# Antibody Fv variants against a bacterial addiction module component

Target, a bacterial addiction module component: MSKDEYLIIYPIPSLVSTLISRERDKGSPLTEEEVIEIRDNCEAVAVPPDVARKIDEARGYLDIDPENCWEEWQRARKEPMDS

Starting Fv: VH: QVQLVQSGAEVKKPGASVKVSCKASGYNFTKRYMHWVRQAPGQGLEWMGRIYLKDGDTKYAPRLQDRVTMTRDTSTSTVYMELSSLRSEDTAVYYCARYYSPDNEYWGQGTTVTVSS VL: DVVMTQSPLSLPVTLGQPASISCKSSQSLEDLLVFSAVNWFQQRPGQSPRRLIYEVMFRDSGVPDRFSGSGSGTDFTLKISRVEAEDVGVYYCMQSGAVPDTFGQGTRLEIK

Predicted starting complex, target first:
């Protein structure tokens, strides 16, 4: 029985960038329901883990984890995003 | 507020080395790349390389890789760029730059390095 | 190396009129990394560069919405819908998908 290669569902554009852009357009903090809806409707590619790592290096930042997006979004918002 | 503060201007002779520092404040230093970009007088921007601040991993522009070294000191939140065997063509303003988040980028004020005989 | 070629290199514009800057890569950036890591920078006279746009289309914080980015593959565009006096400076595209990161030659925007 051969070992299956697994793929990561990787948002492109990044989920964190999409959330920042949508919150800016909204003009107020996104709700949990809005964050989950954005995650569920974002475009993504399925890539091997080594490809995902190369994308992270090219971006120069790490995206938030779609499977834990609300909690990670709340942490990301605490960073100085807008002066 | 995130700030990147670079060391002062340098005047060097051909064949010497220069070491430019970039001190970061106002954020978690270790989770980001620091890039170095230079600009010769009247010219465009040239990427020199980058260092991952957590583990010190570097990638350099191939045409500079034999002469450039980037290091960091996590205890002082400082990154260093050293360029050896200086030539007149290395006269430029040297910038450090980093990403904090996808919508934030920060640049140092630039360090002028002049190489003249 | 991936070459980024800008046009025009000089762009005189009347205040209030639109401006458009093209950047073409020597290779399809999506073929290299499945997405385009294209950024646009502004350098006002006497200042450090400032990122305007990252990942083709996202504006950095504080960048006016008159700036927009688009493109895919080898063709990327920065647009300014209404040029203002403060927009004077040099604009660079840059790719970070392949080492070395590479900049375009720059486009000098001036008010005519």
């Amino acid at each position: 029985m051969s070992k299956d290669e697994y793929l990561i569902i990787y948002p492109i554009p990044s989920l964190v960038s999409t959330l920042i852009s949508r919150e800016r357009d909204k003009g107020s903090p996104l709700t949990e329901e809005e964050v989950i809806e954005i995650r569920d409707n974002c475009e993504a590619v399925a890539v091997p883990p080594d490809v995902a790592r190369k994308i992270d290096e090219a971006r120069g930042y790490l995206d938030i984890d779609p499977e834990n997006c609300w909690e990670e979004w709340q942490r990301a918002r605490k960073e100085p995003m807008d002066s | 507020q995130v700030q990147l503060v670079q060391s002062g201007a340098e005047v060097k002779k051909p064949g010497a080395s220069v070491k430019v520092s970039c001190k970061a404040s106002g954020y978690n230093f270790t989770k980001r790349y620091m890039h170095w970009v230079r600009q010769a007088p009247g010219q465009g921007l040239e990427w020199m390389g980058r260092i991952y601040l957590k583990d010190g991993d570097t990638k350099y522009a191939p045409r500079l890789q034999d002469r450039v070294t980037m290091t960091r000191d996590t205890s002082t939140s400082t990154v260093y760029m050293e360029l050896s065997s200086l030539r007149s063509e290395d006269t430029a303003v040297y910038y450090c730059a980093r990403y904090y988040s996808p919508d934030n980028e920060y640049w140092g004020q630039g360090t002028t390095v002049t190489v003249s005989s | 190396d991936v070459v980024m070629t800008q046009s025009p290199l000089s762009l005189p514009v009347t205040l209030g009129q639109p401006a458009s800057i093209s950047c073409k890569s020597s290779q399809s950036l999506e073929d290299l990394l499945v997405f385009s890591a294209v950024n646009w920078f502004q350098q006002r006279p006497g200042q450090s560069p400032r990122r305007l746009i990252y990942e083709v289309m996202f504006r950095d914080s504080g960048v006016p919405d008159r700036f927009s980015g688009s493109g895919s593959g080898t063709d990327f565009t920065l647009k300014i819908s209404r040029v203002e006096a403060e927009d004077v400076g040099v604009y660079y595209c840059m790719q970070s998908g392949a080492v070395p990161d590479t900049f375009g030659q720059g486009t000098r925007l001036e008010i005519k």

The site centres on two helical stretches of the target, Val16 to Asp25 and Val51 to Arg59. Around them lie strand residues Val45 and Val47 and loops bearing Ile12, Pro13, Gly60, Tyr61 and Glu79 to Met81. At the start, CDR-L1 covers target Ile12 and Ile55, CDR-L2 runs from Pro13 to Arg24, and CDR-H3 reaches Ile20, Tyr61 and Met81.

All structures and outcomes here come from structure prediction, and none is measured. Binder residues are labelled heavy or light and numbered sequentially along each chain, not by an antibody scheme.

## CDR-H3 and the light loops around target Ile55 to Tyr61

Heavy S101G ranks far higher than the start and becomes the running best. The serine in this CDR-H3 position has no steady partner, and glycine only grazes target Tyr61. Neighbouring heavy Tyr100 gains contact with target Gly60, while light Leu33 and Ser96 give up contacts. Glycine may let the loop settle differently, but the contacts alone do not explain so large a gain.

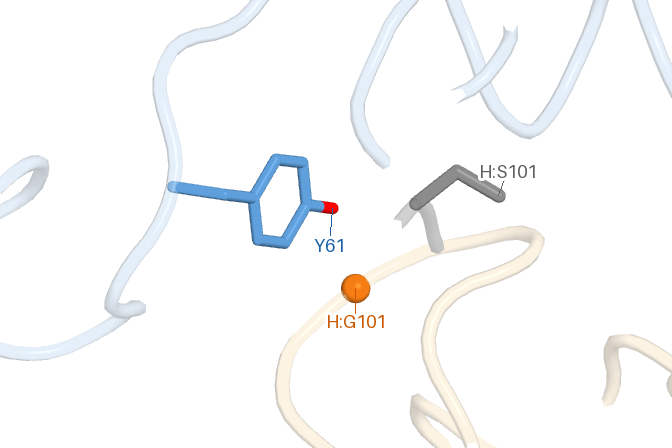
Heavy S101G near target Tyr61, with the old binder laid onto the new pose, the old side chain gray, the new residue orange and the target blue. In every panel, a dashed line is a polar contact in that particular model; the description keeps to bonds found in a majority of the models.

With heavy G101S and light S96K/G97N, the modelled interaction gets stronger again, and all three substitutions are carried forward. The restored heavy serine now meets target Met81. In CDR-L3, light Lys96 hydrogen-bonds to the backbone of target Ala58, which serine only brushed, while light Asn97 has no steady contact. Heavy Tyr33 and Lys59 engage target Glu57, the lysine through a salt bridge, and heavy Tyr27 reaches target Pro80. Since this mutant undoes a favourable substitution, the light pair is the likelier source of the gain.

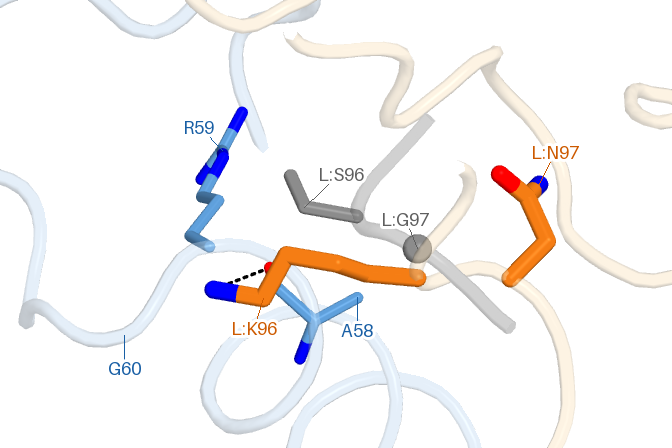
Light S96K/G97N beside target Ala58, Arg59 and Gly60.

Adding heavy Y99L and light V34P gives a mutant that ranks higher and takes over as the running best. Heavy Leu99 keeps the tyrosine's contact with target Gly60 and adds Tyr61. In CDR-L1, light Pro34 retains target Ile12 and Ile55 and extends to Val45 and Val51. A compact nonpolar ring plausibly suits this aliphatic patch, although the two substitutions cannot be credited separately.

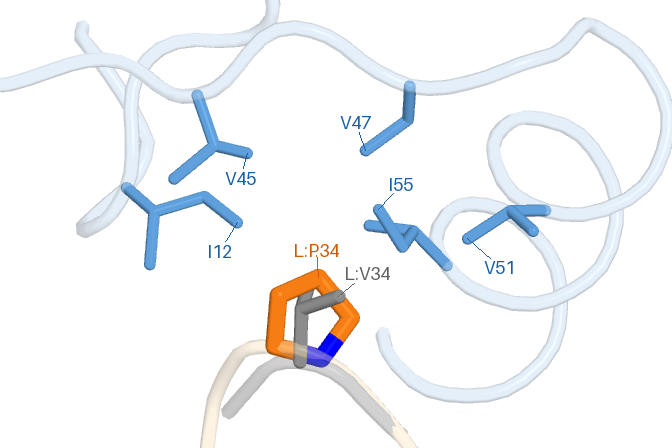
Light V34P among target Ile12, Val45, Val47, Val51 and Ile55.

Heavy L99I leaves the ranking about level, so leucine stays. Isoleucine touches target Gly60 but not Tyr61. Elsewhere, heavy Tyr33 leaves target Gly60, and light Lys96 gains a hydrogen bond to the Ala58 backbone, a bond that comes and goes between models. The leucine's reach to target Tyr61 appears dispensable.

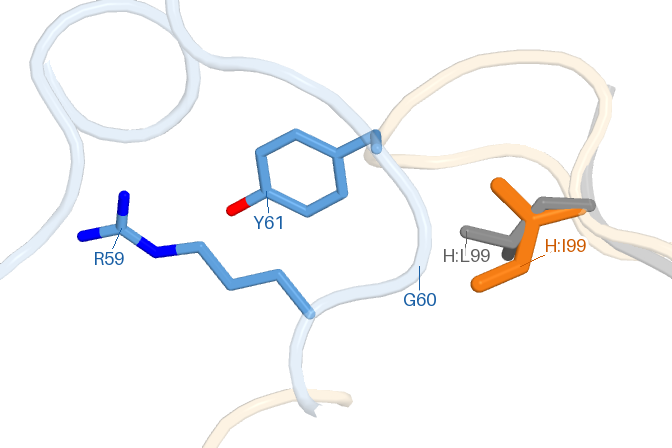
Heavy L99I with target Arg59, Gly60 and Tyr61.

Light Y54W/K96F is expected to be a far weaker binder than the running best. At light framework position 54, tryptophan preserves the tyrosine's packing and hydrogen bond with target Ser17, and light Phe96 still lies against target Ala58. The losses fall on the other chain: heavy Tyr33 and Lys59 stop packing against target Glu57, and heavy Leu99 leaves Gly60. The bulkier rings may shift how the Fv sits, and either could be responsible.

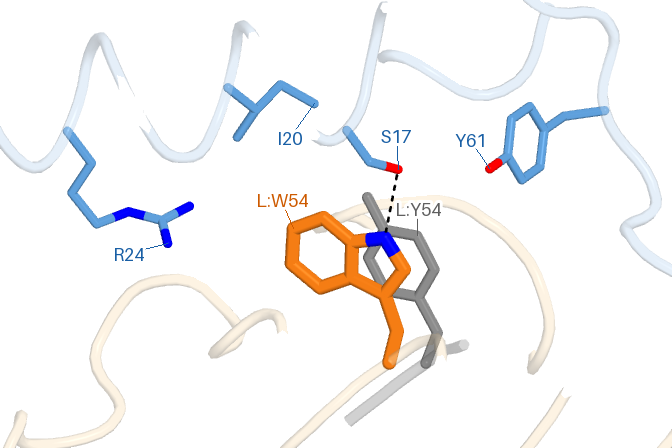
Light Y54W with target Ser17, Ile20, Arg24 and Tyr61.

## Target Pro80 and the helix bearing Ile20 and Arg24

Heavy Y27L makes no appreciable difference to the modelled interaction and is not kept. The CDR-H1 tyrosine rests on target Pro80, whereas leucine finds no steady partner. Aromatic rings often pair well with proline, but this pairing seems to contribute little.

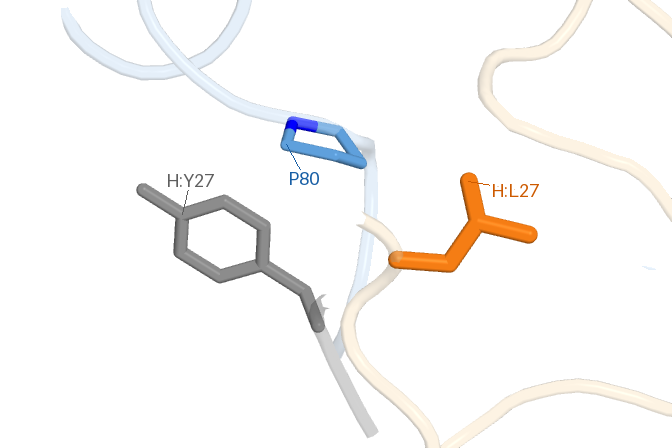
Heavy Y27L near target Pro80.

Heavy P102M with light R59E ranks lower. Methionine meets the same target residues as proline: Val16, Ile20 and Tyr61. Light Glu59 keeps the backbone hydrogen bond to target Arg24 and removes a close approach of two positive charges, which would ordinarily help. The contacts thus leave the decline unexplained. One possibility is that proline holds CDR-H3 in a shape that flexible methionine does not.

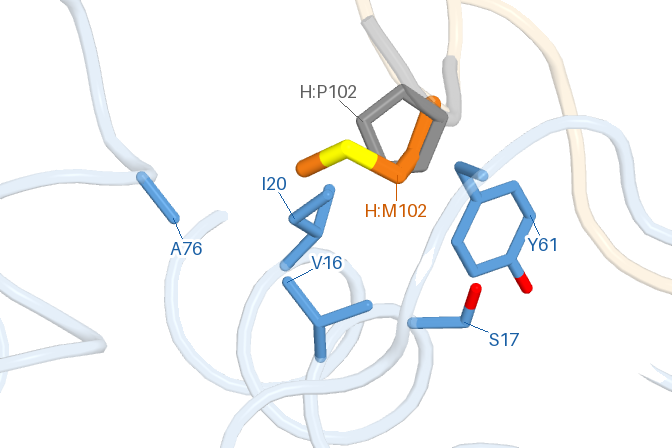
Heavy P102M among target Val16, Ser17, Ile20, Tyr61 and Ala76.

## CDR-L3 and CDR-L1 at target Ala58

The modelled interaction gets weaker with light K96S alone. Lysine lies against target Ala58, while serine hydrogen-bonds to that residue's backbone and light Ala37 also comes into contact with it. These new contacts evidently do not compensate. This mutant isolates a benefit of light Lys96, perhaps from its long aliphatic stem or its positive charge near target Glu57.

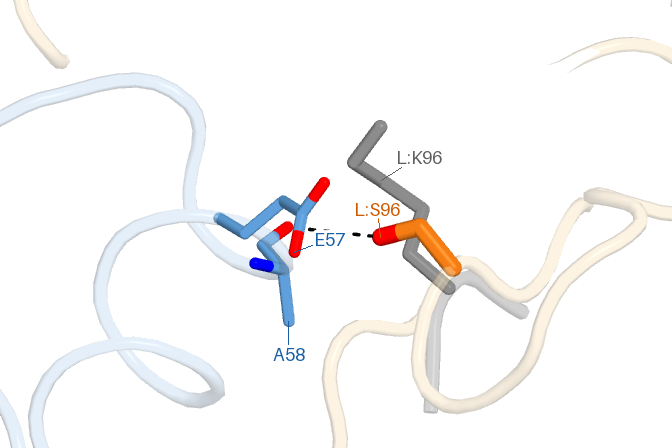
Light K96S beside target Glu57 and Ala58.

Light P34I/F35L ranks far lower than the running best. Isoleucine holds most of the proline's contacts but misses target Val51. Leucine keeps target Ile12 and Ile55 but lacks the phenyl ring's reach to Ala58 and Arg59. Gains elsewhere, including a salt bridge from light Glu55 to target Arg59, do not rescue the mutant. Both replacements are nonpolar, which suggests that this patch selects for shape as well as hydrophobicity.

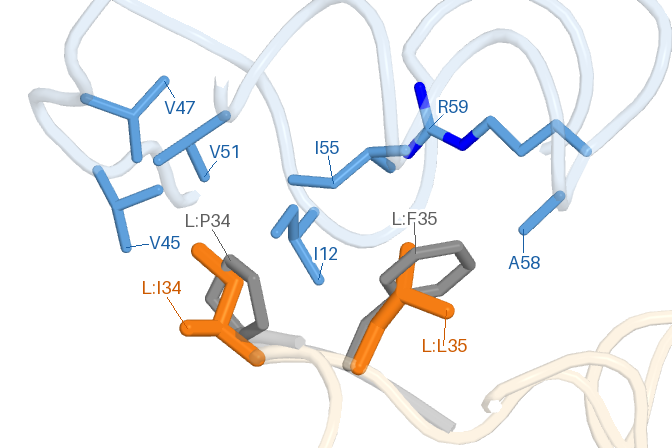
Light P34I/F35L against target Ile12, Val45, Val47, Val51, Ile55, Ala58 and Arg59.

## The heavy loops and the edge of CDR-L2

Heavy Y27W/Y33P ranks about the same, leaving the running best in place. Tryptophan contacts target Met81 instead of Pro80. Proline gives up the tyrosine's contact with target Glu57 and only skims Gly60. Heavy Lys59 loses its salt bridge to target Glu57, but heavy Tyr52 forms a hydrogen bond to that glutamate, which may offset the loss.

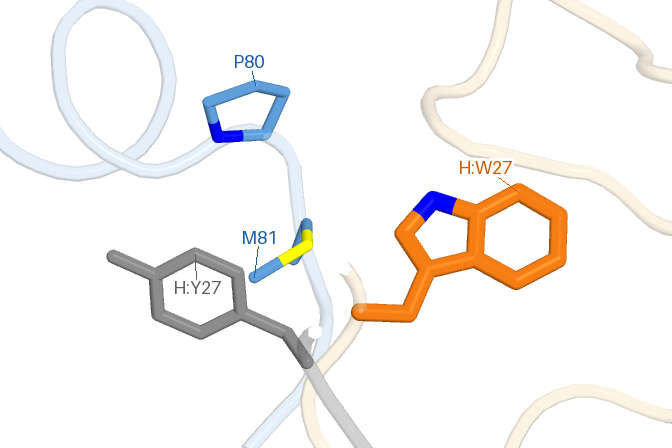
Heavy Y27W with target Pro80 and Met81.

For heavy L99Q/E105M, predicted binding is essentially unchanged, and neither substitution is retained. Glutamine trades the leucine's packing against target Gly60 and Tyr61 for a hydrogen bond to the Arg59 backbone. Heavy position 105 makes no steady contact as either residue. Exposed target backbone seems to give a polar side chain its own way to fill heavy position 99.

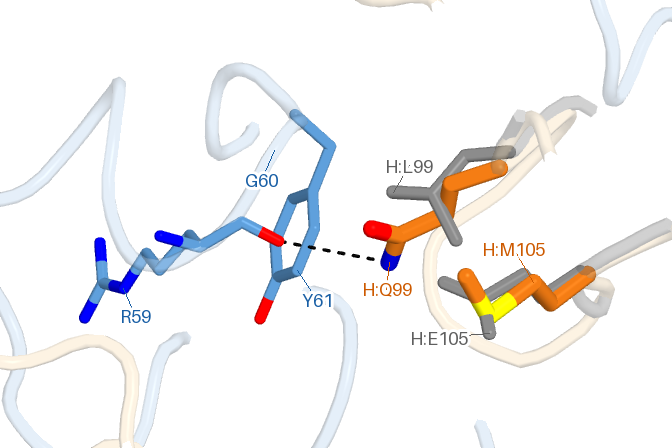
Heavy L99Q/E105M, shown with target Arg59, Gly60 and Tyr61.

Heavy Y33F with light S61Q also ranks alongside the running best without replacing it. Lacking the hydroxyl, heavy Phe33 still touches target Glu57 but no longer Gly60. Light position 61 stays at the fringe of target Arg24, and light Arg59 no longer sits close to that like charge. These small shifts either matter little or cancel.

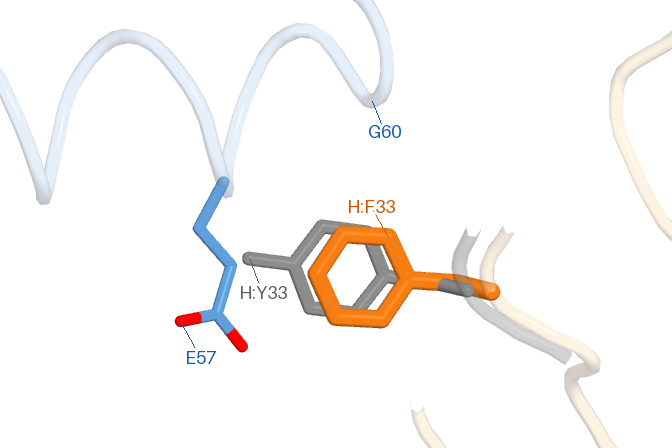
Heavy Y33F beside target Glu57 and Gly60.

Combining heavy Y27R with light D60Y yields what is expected to be a weaker binder. Arginine loses target Pro80 and makes only glancing contact with Met81 and Asp82, while heavy Tyr33 slips off target Glu57. Light position 60 hardly reaches target Arg24 before or after. Other mutants lose the Pro80 contact at no cost, so charge is a likelier cause: an acid disappears near target Arg24 and a base appears in CDR-H1. Neither change is tested alone.

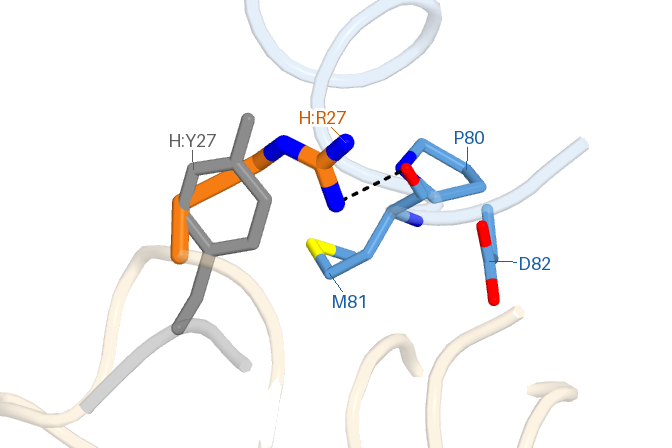
Heavy Y27R near target Pro80, Met81 and Asp82.

## CDR-L1 and the flank of CDR-H3

Heavy Y33W/N104D with light L33F ranks lower. Tryptophan retains target Glu57 and Gly60, and heavy position 104 has no steady contact either way. Light Phe33 broadens the leucine's contact with target Lys54 to include Ile55 and Ala58. However, light Pro34 loses target Val51, and heavy Lys59 loses its salt bridge to Glu57. The larger rings may gain surface at their neighbours' expense, though no single substitution can be blamed.

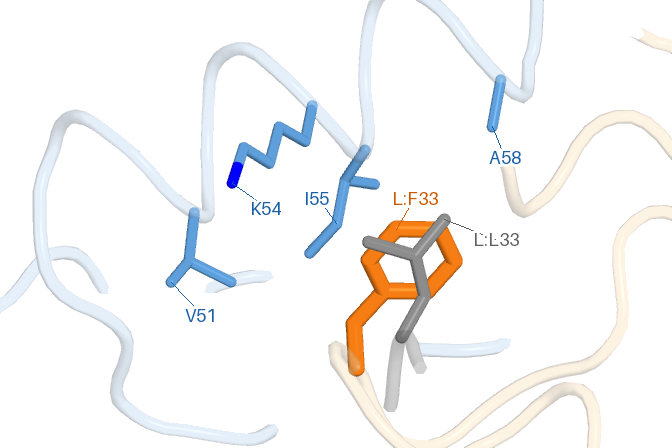
Light L33F along target Val51, Lys54, Ile55 and Ala58.

Light F35Y makes the modelled interaction far weaker. Tyrosine still meets target Ile12 and Ile55 but loses Ala58 and Arg59, and adjacent light Pro34 comes away from target Ile12 and Val45. The only chemical difference is a hydroxyl. It probably lacks room or a polar partner in this snug site, and so displaces both the ring and its neighbour.

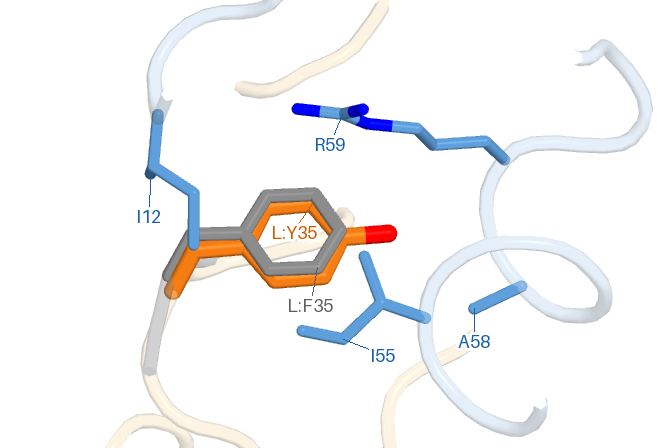
Light F35Y among target Ile12, Ile55, Ala58 and Arg59.

With heavy N104L the ranking holds steady, and asparagine stays. Neither side chain contacts the target consistently. Heavy Asn104 does bond to the backbone of target Pro80 in the starting design, but the running best lacks that bond, so leucine has little to disrupt.

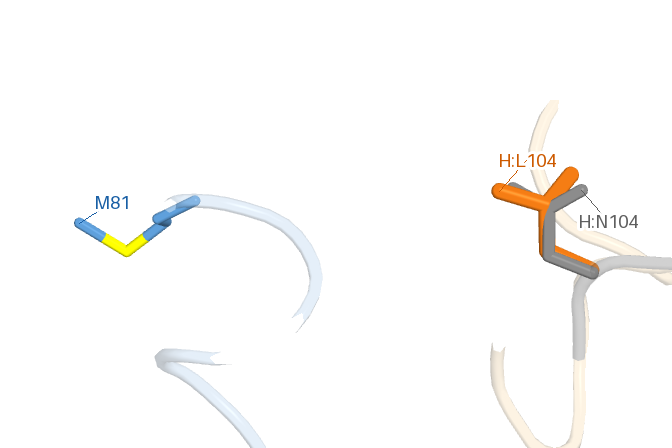
Heavy N104L near target Met81.

## The whole interface

The best design overall is the third mutant, which differs from the start by heavy Y99L and light V34P/S96K/G97N. It ranks far higher than the start, and its interface is predicted with confidence.

Final Fv: VH: QVQLVQSGAEVKKPGASVKVSCKASGYNFTKRYMHWVRQAPGQGLEWMGRIYLKDGDTKYAPRLQDRVTMTRDTSTSTVYMELSSLRSEDTAVYYCARLYSPDNEYWGQGTTVTVSS VL: DVVMTQSPLSLPVTLGQPASISCKSSQSLEDLLPFSAVNWFQQRPGQSPRRLIYEVMFRDSGVPDRFSGSGSGTDFTLKISRVEAEDVGVYYCMQKNAVPDTFGQGTRLEIK

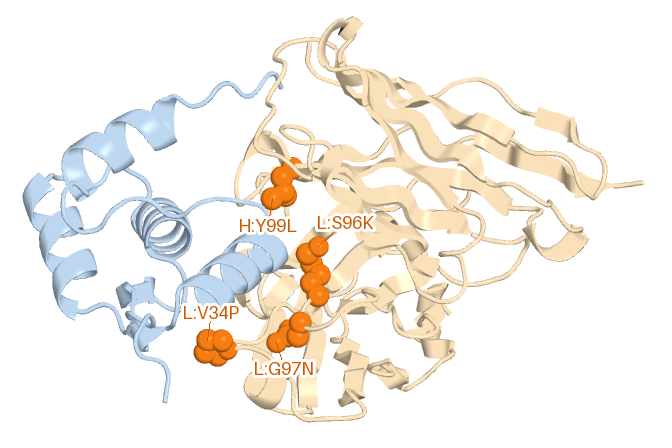
The final complex, with the target pale blue, the binder pale orange and the side chains that differ from the start as orange spheres.

The predictions favour a closely fitted, nonpolar CDR-L1. Light Phe35 spans target Ile12, Ile55, Ala58 and Arg59, and light Pro34 extends the cover to Val45 and Val51. Lysine is preferred at light 96, beside target Ala58. The evidence is clearest for light Phe35 and Lys96, each tested alone. Light Pro34, light Tyr54 at target Ser17 and heavy Pro102 at target Val16, Ile20 and Tyr61 are supported only by combined substitutions.

There is more freedom at heavy 99, which accepts leucine, isoleucine or glutamine, and heavy 27, 33, 104 and 105 each tolerate some change. The models disfavour a hydroxyl on the ring at light 35, serine at light 96, and branched aliphatics replacing the light Pro34 and Phe35 pair. Less certainly, they also advise against bulkier aromatics at light 33, 54 or 96 and a flexible replacement for heavy Pro102.